Student: The target is a eukaryotic UBC core domain-containing protein: MRHWTGTIIGPPNTVHDGRIYTLKIYCDENYPNKPPQVRFETRVAMNGVSDTGVVDLQRFPLLASWNREDTMEKVLVVLRREMASPANRKLPQPQEGTIY

The starting design is a 94-residue minibinder: MSEEERIEKIARKIYEILKKLEGKDVEVFVFQPESEEDDGEEYYYLRATVPDVPKTFRIKSKSLSEIEKFLESENAGEYFLGDGEDEEEEELLQ

Where do they meet?

Tutor: The binder's first strand pairs with the target's sheet along His3, Thr5 and Thr7, and rests side chains on target Trp4 and the helix bearing Met72 to Arg81. The binder's first helix covers target Ile9 and Ile20. All structures and binding effects here are computed, not measured.

Student: Binder Glu27 forms a salt bridge with target Arg81, and binder Pro33 rests on target Trp4. How does p.Glu27Lys/p.Pro33Asp affect the bound state?

Tutor: It is predicted to be destabilised. No reliable pose emerges, so new contacts are unknown. Lysine near arginines or a charge beside tryptophan could each be responsible.

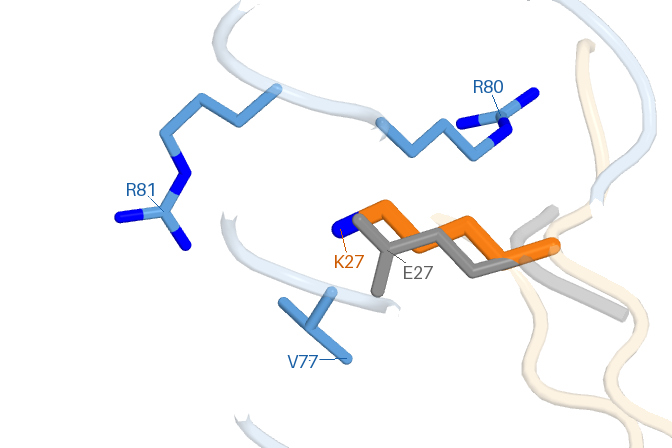
The p.Glu27Lys change with target Val77, Arg80 and Arg81, showing the old side chain gray, the new orange and target residues blue. Dashes in these pictures mark polar contacts in a single prediction; the description keeps to bonds found in a majority of the models.

Student: Binder Tyr15, in the first helix, lies against target Ile9. Is weaker binding predicted for p.Tyr15Asp?

Tutor: Yes, weaker binding is predicted. The binder cannot be placed with confidence, but aspartate probably makes a poor cover for hydrophobic isoleucine.

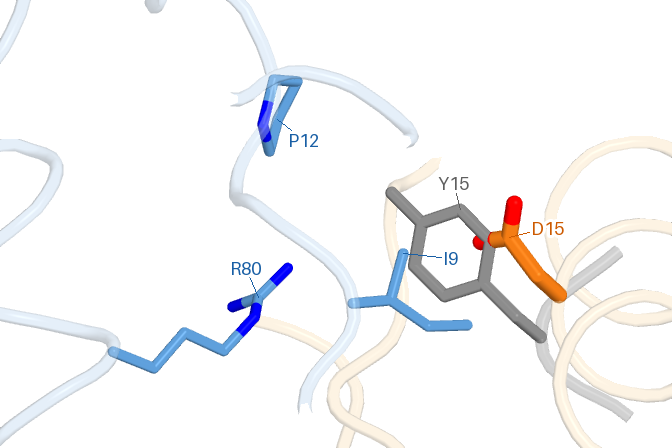
The p.Tyr15Asp change with target Ile9, Pro12 and Arg80.

Student: Binder Leu81, in the third helix, has no lasting target contact. Does p.Leu81Ala impair predicted binding?

Tutor: No, predicted binding improves, making this variant the running best. Ala81 also stays off the target. Binder Glu27 gains a salt bridge to target Arg80, though the contacts don't explain how.

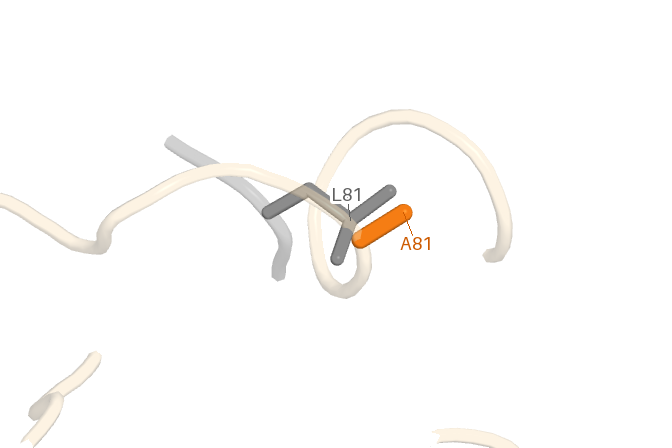
The p.Leu81Ala change, with the old binder overlaid on the new pose.

Student: Binder Glu4 hydrogen-bonds to target Thr22 near target Glu41, and binder Val30 pairs backbones with target Thr7. What does p.Glu4Tyr/p.Val30Ile do to the bound state?

Tutor: The modelled complex is stabilised, and both changes are kept. Tyr4 leans on Thr22 and Ile30 retains the pairing. Binder Ile7 now meets target Thr7, and binder Ala11 and Val28 meet target Ile9, although the new Arg80 bridge goes. Less repulsion from Glu41 or snugger packing may help; neither change is isolated.

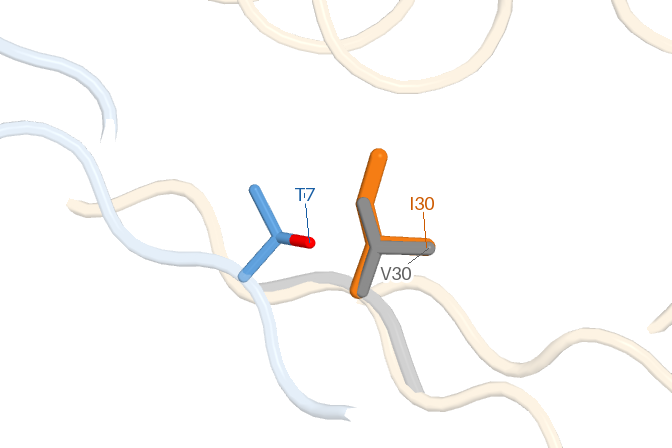
The p.Val30Ile change with target Thr7.

Student: Binder Asp25, in a loop, touches target Pro12 and bridges to target Arg80; binder Gln32 pairs with and lies against target Thr5. Is the p.Asp25Asn/p.Gln32Arg variant expected to bind less well than the running best?

Tutor: Yes, much weaker binding is predicted. Asn25 makes only a hydrogen bond to Arg80, and Arg32 keeps only the backbone pairing. Binder Glu27 regains its Arg80 bridge, but binder Arg58 loses target Glu73, and binder Leu93 leaves target Tyr31 and Pro32. Losing aspartate's charge is one plausible cause.

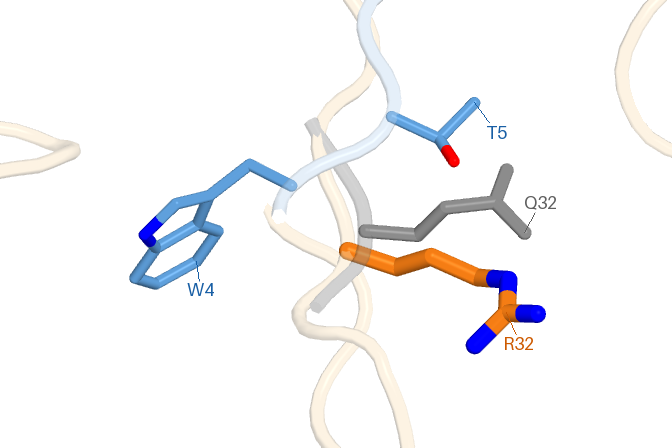
The p.Gln32Arg change with target Trp4 and Thr5.

Student: On the first strand, binder Phe29 contacts target Ile8, Leu76, Val77 and Arg80, while binder Phe31 contacts target Trp4, Ile25, Met72, Glu73 and Leu76. Does p.Phe29Ile/p.Phe31Tyr impair modelled binding?

Tutor: No, computed binding improves, and this becomes the running best. Ile29 keeps its neighbours except Arg80; Tyr31 loses Ile25 but hydrogen-bonds to Glu73. Adding a polar bond while preserving hydrophobic cover may explain the pair's gain, despite binder Arg47 now sitting near target Arg81.

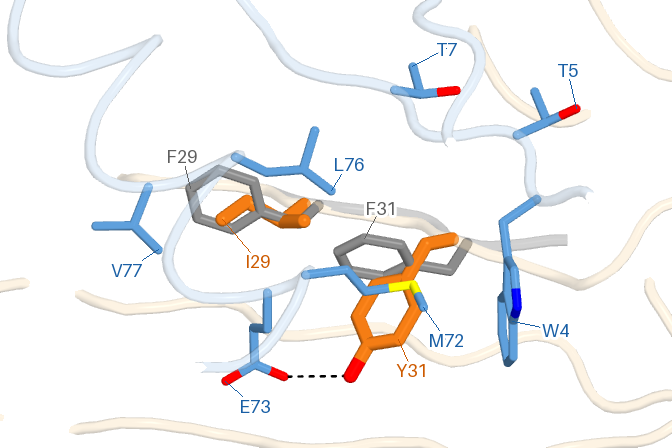
The p.Phe29Ile/p.Phe31Tyr changes with target Trp4, Thr5, Thr7, Met72, Glu73, Leu76 and Val77.

Student: Binder Lys19 and Lys20, in the first helix, lack stable target contacts. How would you characterise the impact of p.Lys19Arg/p.Lys20Glu?

Tutor: The predicted bound state is essentially unaltered, so neither is kept. Arg19 merely grazes target Pro12 and Glu20 stays clear, probably too little contact to matter.

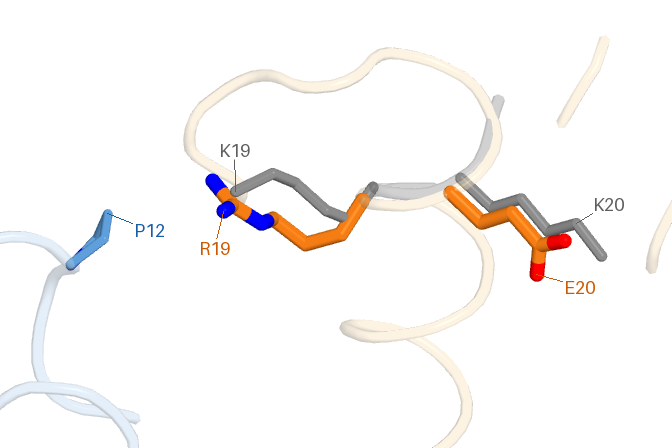
The p.Lys19Arg/p.Lys20Glu changes with target Pro12.

Student: Binder Pro33 ends the first strand against target Trp4. Is the p.Pro33Ala variant expected to bind less well?

Tutor: Yes, far weaker binding is predicted. Ala33 only brushes target Trp4 and Met72, binder Tyr31 loses both, and binder Arg12 comes off target Ile20. Proline's rigid ring may position the strand so its neighbours fit.

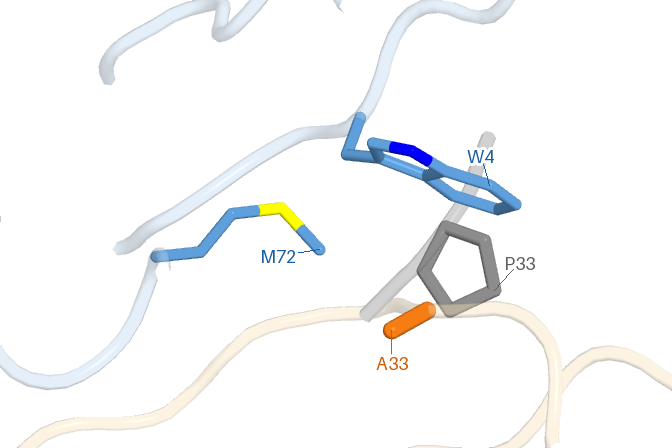
The p.Pro33Ala change with target Trp4 and Met72, the old binder overlaid on the new pose.

Student: Binder Tyr4 now touches target Thr22 and hydrogen-bonds to target Lys24 and Glu41; binder Pro33 sits on target Trp4. Does p.Tyr4Lys/p.Pro33Ala impair computed binding?

Tutor: Yes, predicted binding is impaired. Lys4 forms a salt bridge with Glu41 and Ala33 still meets Trp4, so the cost may lie in lost backbone rigidity.

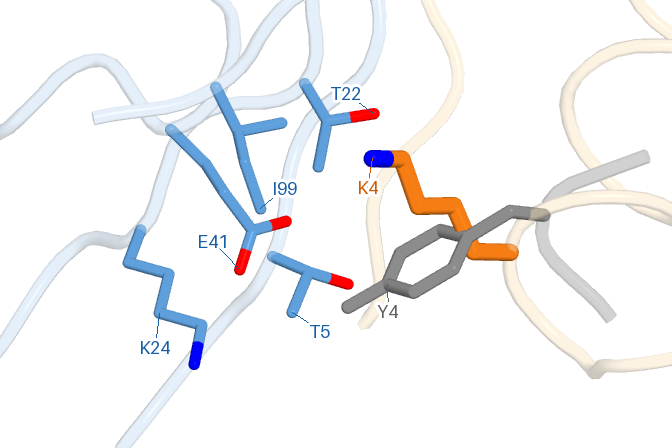
The p.Tyr4Lys change with target Thr5, Thr22, Lys24, Glu41 and Ile99.

Student: Binder Ile30 pairs backbones with target Thr7. How does p.Ile30Pro affect the bound state?

Tutor: It is strongly destabilised in the prediction. Pro30 touches Thr7 and keeps a backbone bond, but binder Ile7 and Ala11 lose target Thr7 and Ile9. Proline lacks an amide hydrogen and may distort the middle of the strand, shifting the adjacent helix.

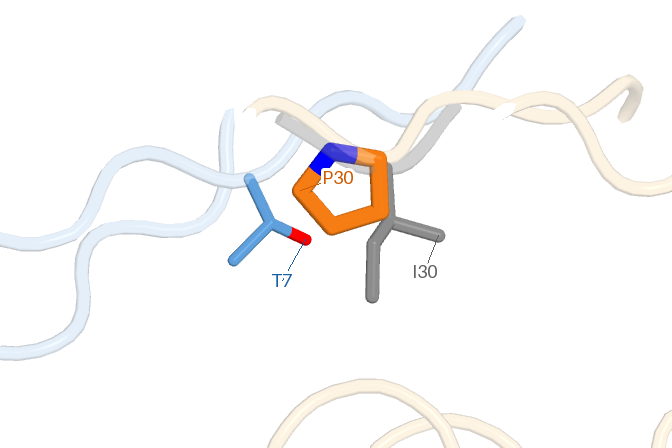
The p.Ile30Pro change with target Thr7.

Student: Binder Glu8, in the first helix, leans on target Ile20. Is the p.Glu8Gln variant predicted to bind less well?

Tutor: No, comparable binding is expected, and the running best stands. Gln8 keeps that contact, suggesting it needs no charge. Binder Glu27 gains a bridge to target Arg80, without evident benefit.

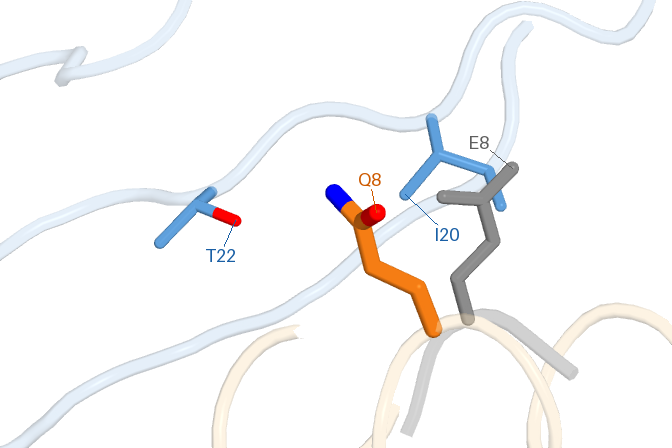
The p.Glu8Gln change with target Ile20 and Thr22.

Student: Binder Glu37, in a loop, just reaches target Arg2. Does p.Glu37Asp impair predicted binding?

Tutor: No, modelled binding is left intact, though the change isn't adopted. Asp37 sits more firmly against Arg2, but exchanging acids at the periphery probably matters little.

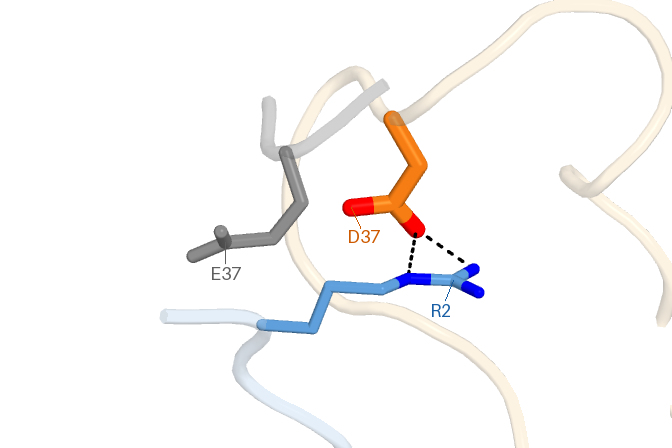
The p.Glu37Asp change with target Arg2, the old binder overlaid on the new pose.

Student: Binder Lys19 has no regular target partner, while binder Pro33 has target Trp4. What does p.Lys19Arg/p.Pro33Ala do to the bound state?

Tutor: It is predicted to be greatly destabilised. Arg19 skims target Pro12, and Ala33 skims Trp4. Binder Tyr31 loses Trp4, and binder Glu34 trades its pairing with target His3 for a bridge to target Arg2. The strand's end seems to slip, and binder Leu92 reaching target Lys74 doesn't compensate.

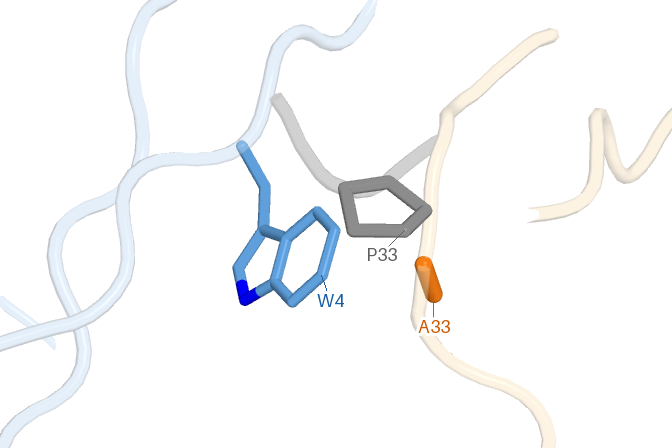
The p.Pro33Ala change with target Trp4, the old binder overlaid on the new pose.

Student: Binder Gly40, in a loop, and Glu66, in its second helix, make no persistent target contact. Is weaker binding predicted for p.Gly40Ala/p.Glu66Ala?

Tutor: No, similar binding is expected, presumably because neither alanine engages the target. Neither is kept.

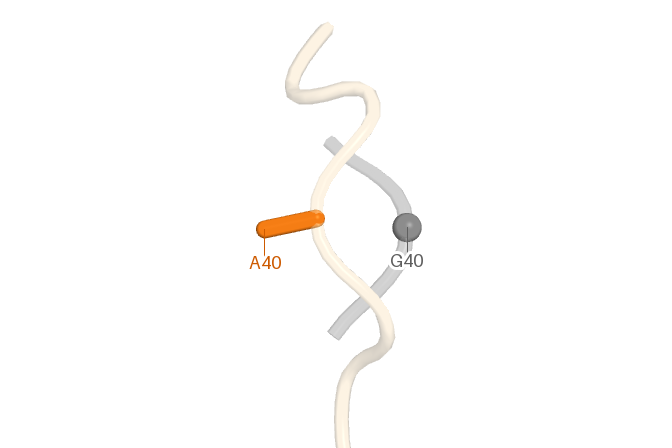
The p.Gly40Ala change in close-up.

Student: Binder Tyr4 meets target Thr22, Lys24 and Glu41, and binder Gln32 pairs with target Thr5. Does p.Tyr4Lys/p.Gln32Arg impair modelled binding?

Tutor: No, computed binding is about the same, and the running best stays. Lys4 bridges to Glu41, perhaps replacing tyrosine's bonds, and Arg32 retains the pairing. This points to p.Asp25Asn and p.Pro33Ala as the likelier culprits when these changes appear in earlier pairs.

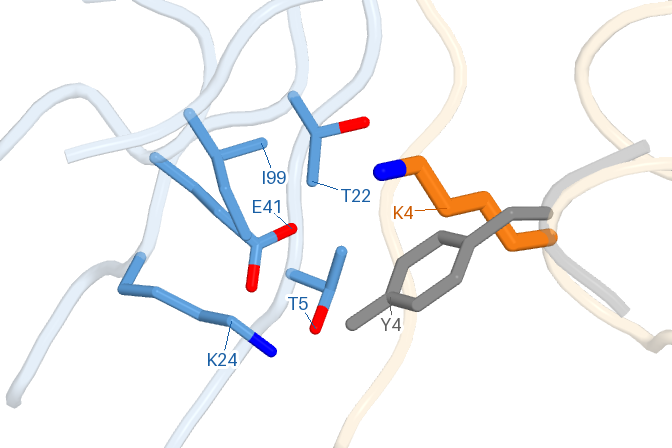
The p.Tyr4Lys change with target Thr5, Thr22, Lys24, Glu41 and Ile99.

Student: Binder Gln32 and Pro33 meet target Thr5 and Trp4, respectively. How would you characterise the impact of p.Gln32Arg/p.Pro33Ala?

Tutor: The modelled bound state is severely destabilised. Both contacts persist, but Arg32 approaches the like-charged target Lys24, binder Tyr31 loses target Met72, and binder Glu34 loses target His3. Again, proline's shape may be what holds the strand in place.

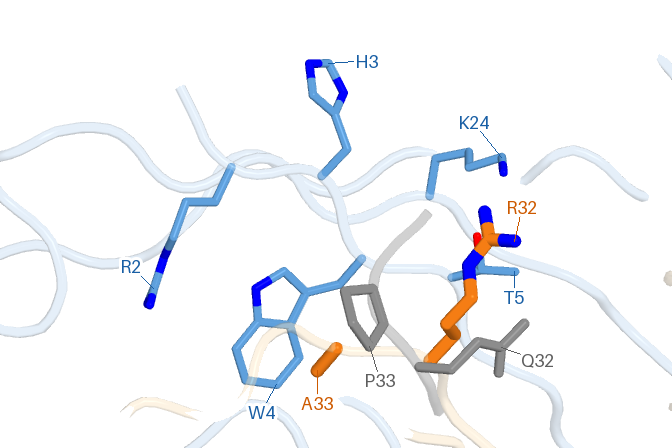
The p.Gln32Arg/p.Pro33Ala changes with target Arg2, His3, Trp4, Thr5 and Lys24.

Student: Binder Tyr43, in a loop, has no sustained target contact. Is the p.Tyr43Asn variant predicted to bind less well?

Tutor: No, comparable binding is expected, probably because Asn43 has none either. Tyrosine stays.

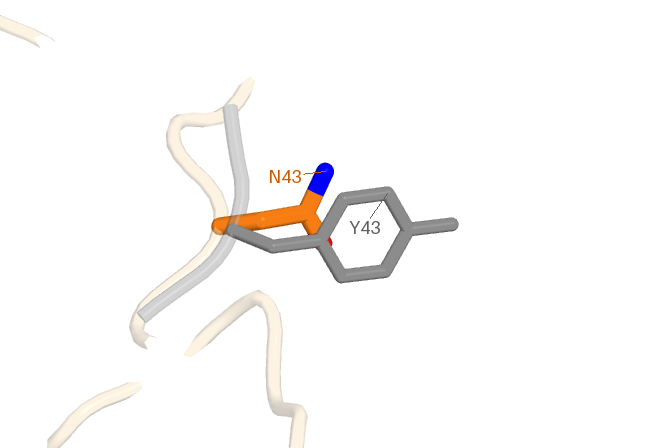
The p.Tyr43Asn change in close-up.

Student: Binder Glu8 touches target Ile20, and binder Tyr45, on the second strand, touches target Trp4. Does p.Glu8Leu/p.Tyr45Ile impair computed binding?

Tutor: Yes, predicted binding is greatly impaired. Leu8 still meets Ile20, but Ile45 loses the target. Uncovering Trp4 seems the likelier cause, though neither change is tested alone.

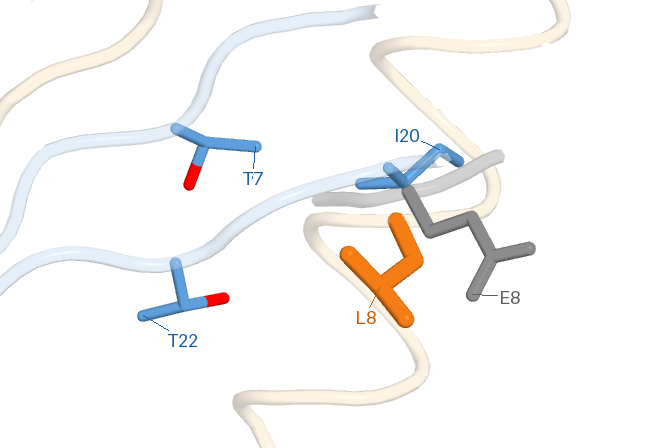
The p.Glu8Leu change with target Thr7, Ile20 and Thr22.

Student: Which design is best overall?

Tutor: The one carrying p.Glu4Tyr/p.Phe29Ile/p.Val30Ile/p.Phe31Tyr/p.Leu81Ala, predicted to bind far better than the start: MSEYERIEKIARKIYEILKKLEGKDVEVIIYQPESEEDDGEEYYYLRATVPDVPKTFRIKSKSLSEIEKFLESENAGEYFAGDGEDEEEEELLQ

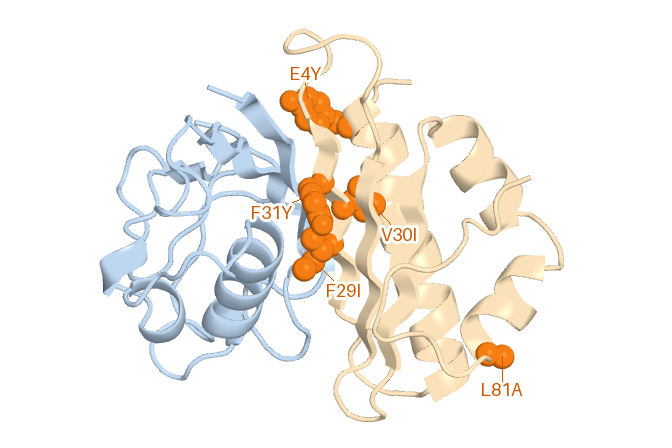
The final complex, target pale blue and binder pale orange, with side chains differing from the start as orange spheres.

Student: What does this target want from a binder?

Tutor: The predictions favor a strand pairing with target Thr7, Thr5 and His3 through binder positions 30, 32 and 34. They favor hydrophobic Ile29 against the target's helix, binder Tyr31 bonding to target Glu73, and binder Tyr31, Pro33 and Tyr45 surrounding target Trp4. Around that core, they favor binder Tyr15 over target Ile9, tyrosine or lysine at binder position 4 facing target Glu41, and acids at binder positions 25 and 27 facing target Arg80 and Arg81. They argue against replacing the binder's Pro33, or giving it proline at 30 or aspartate at 15.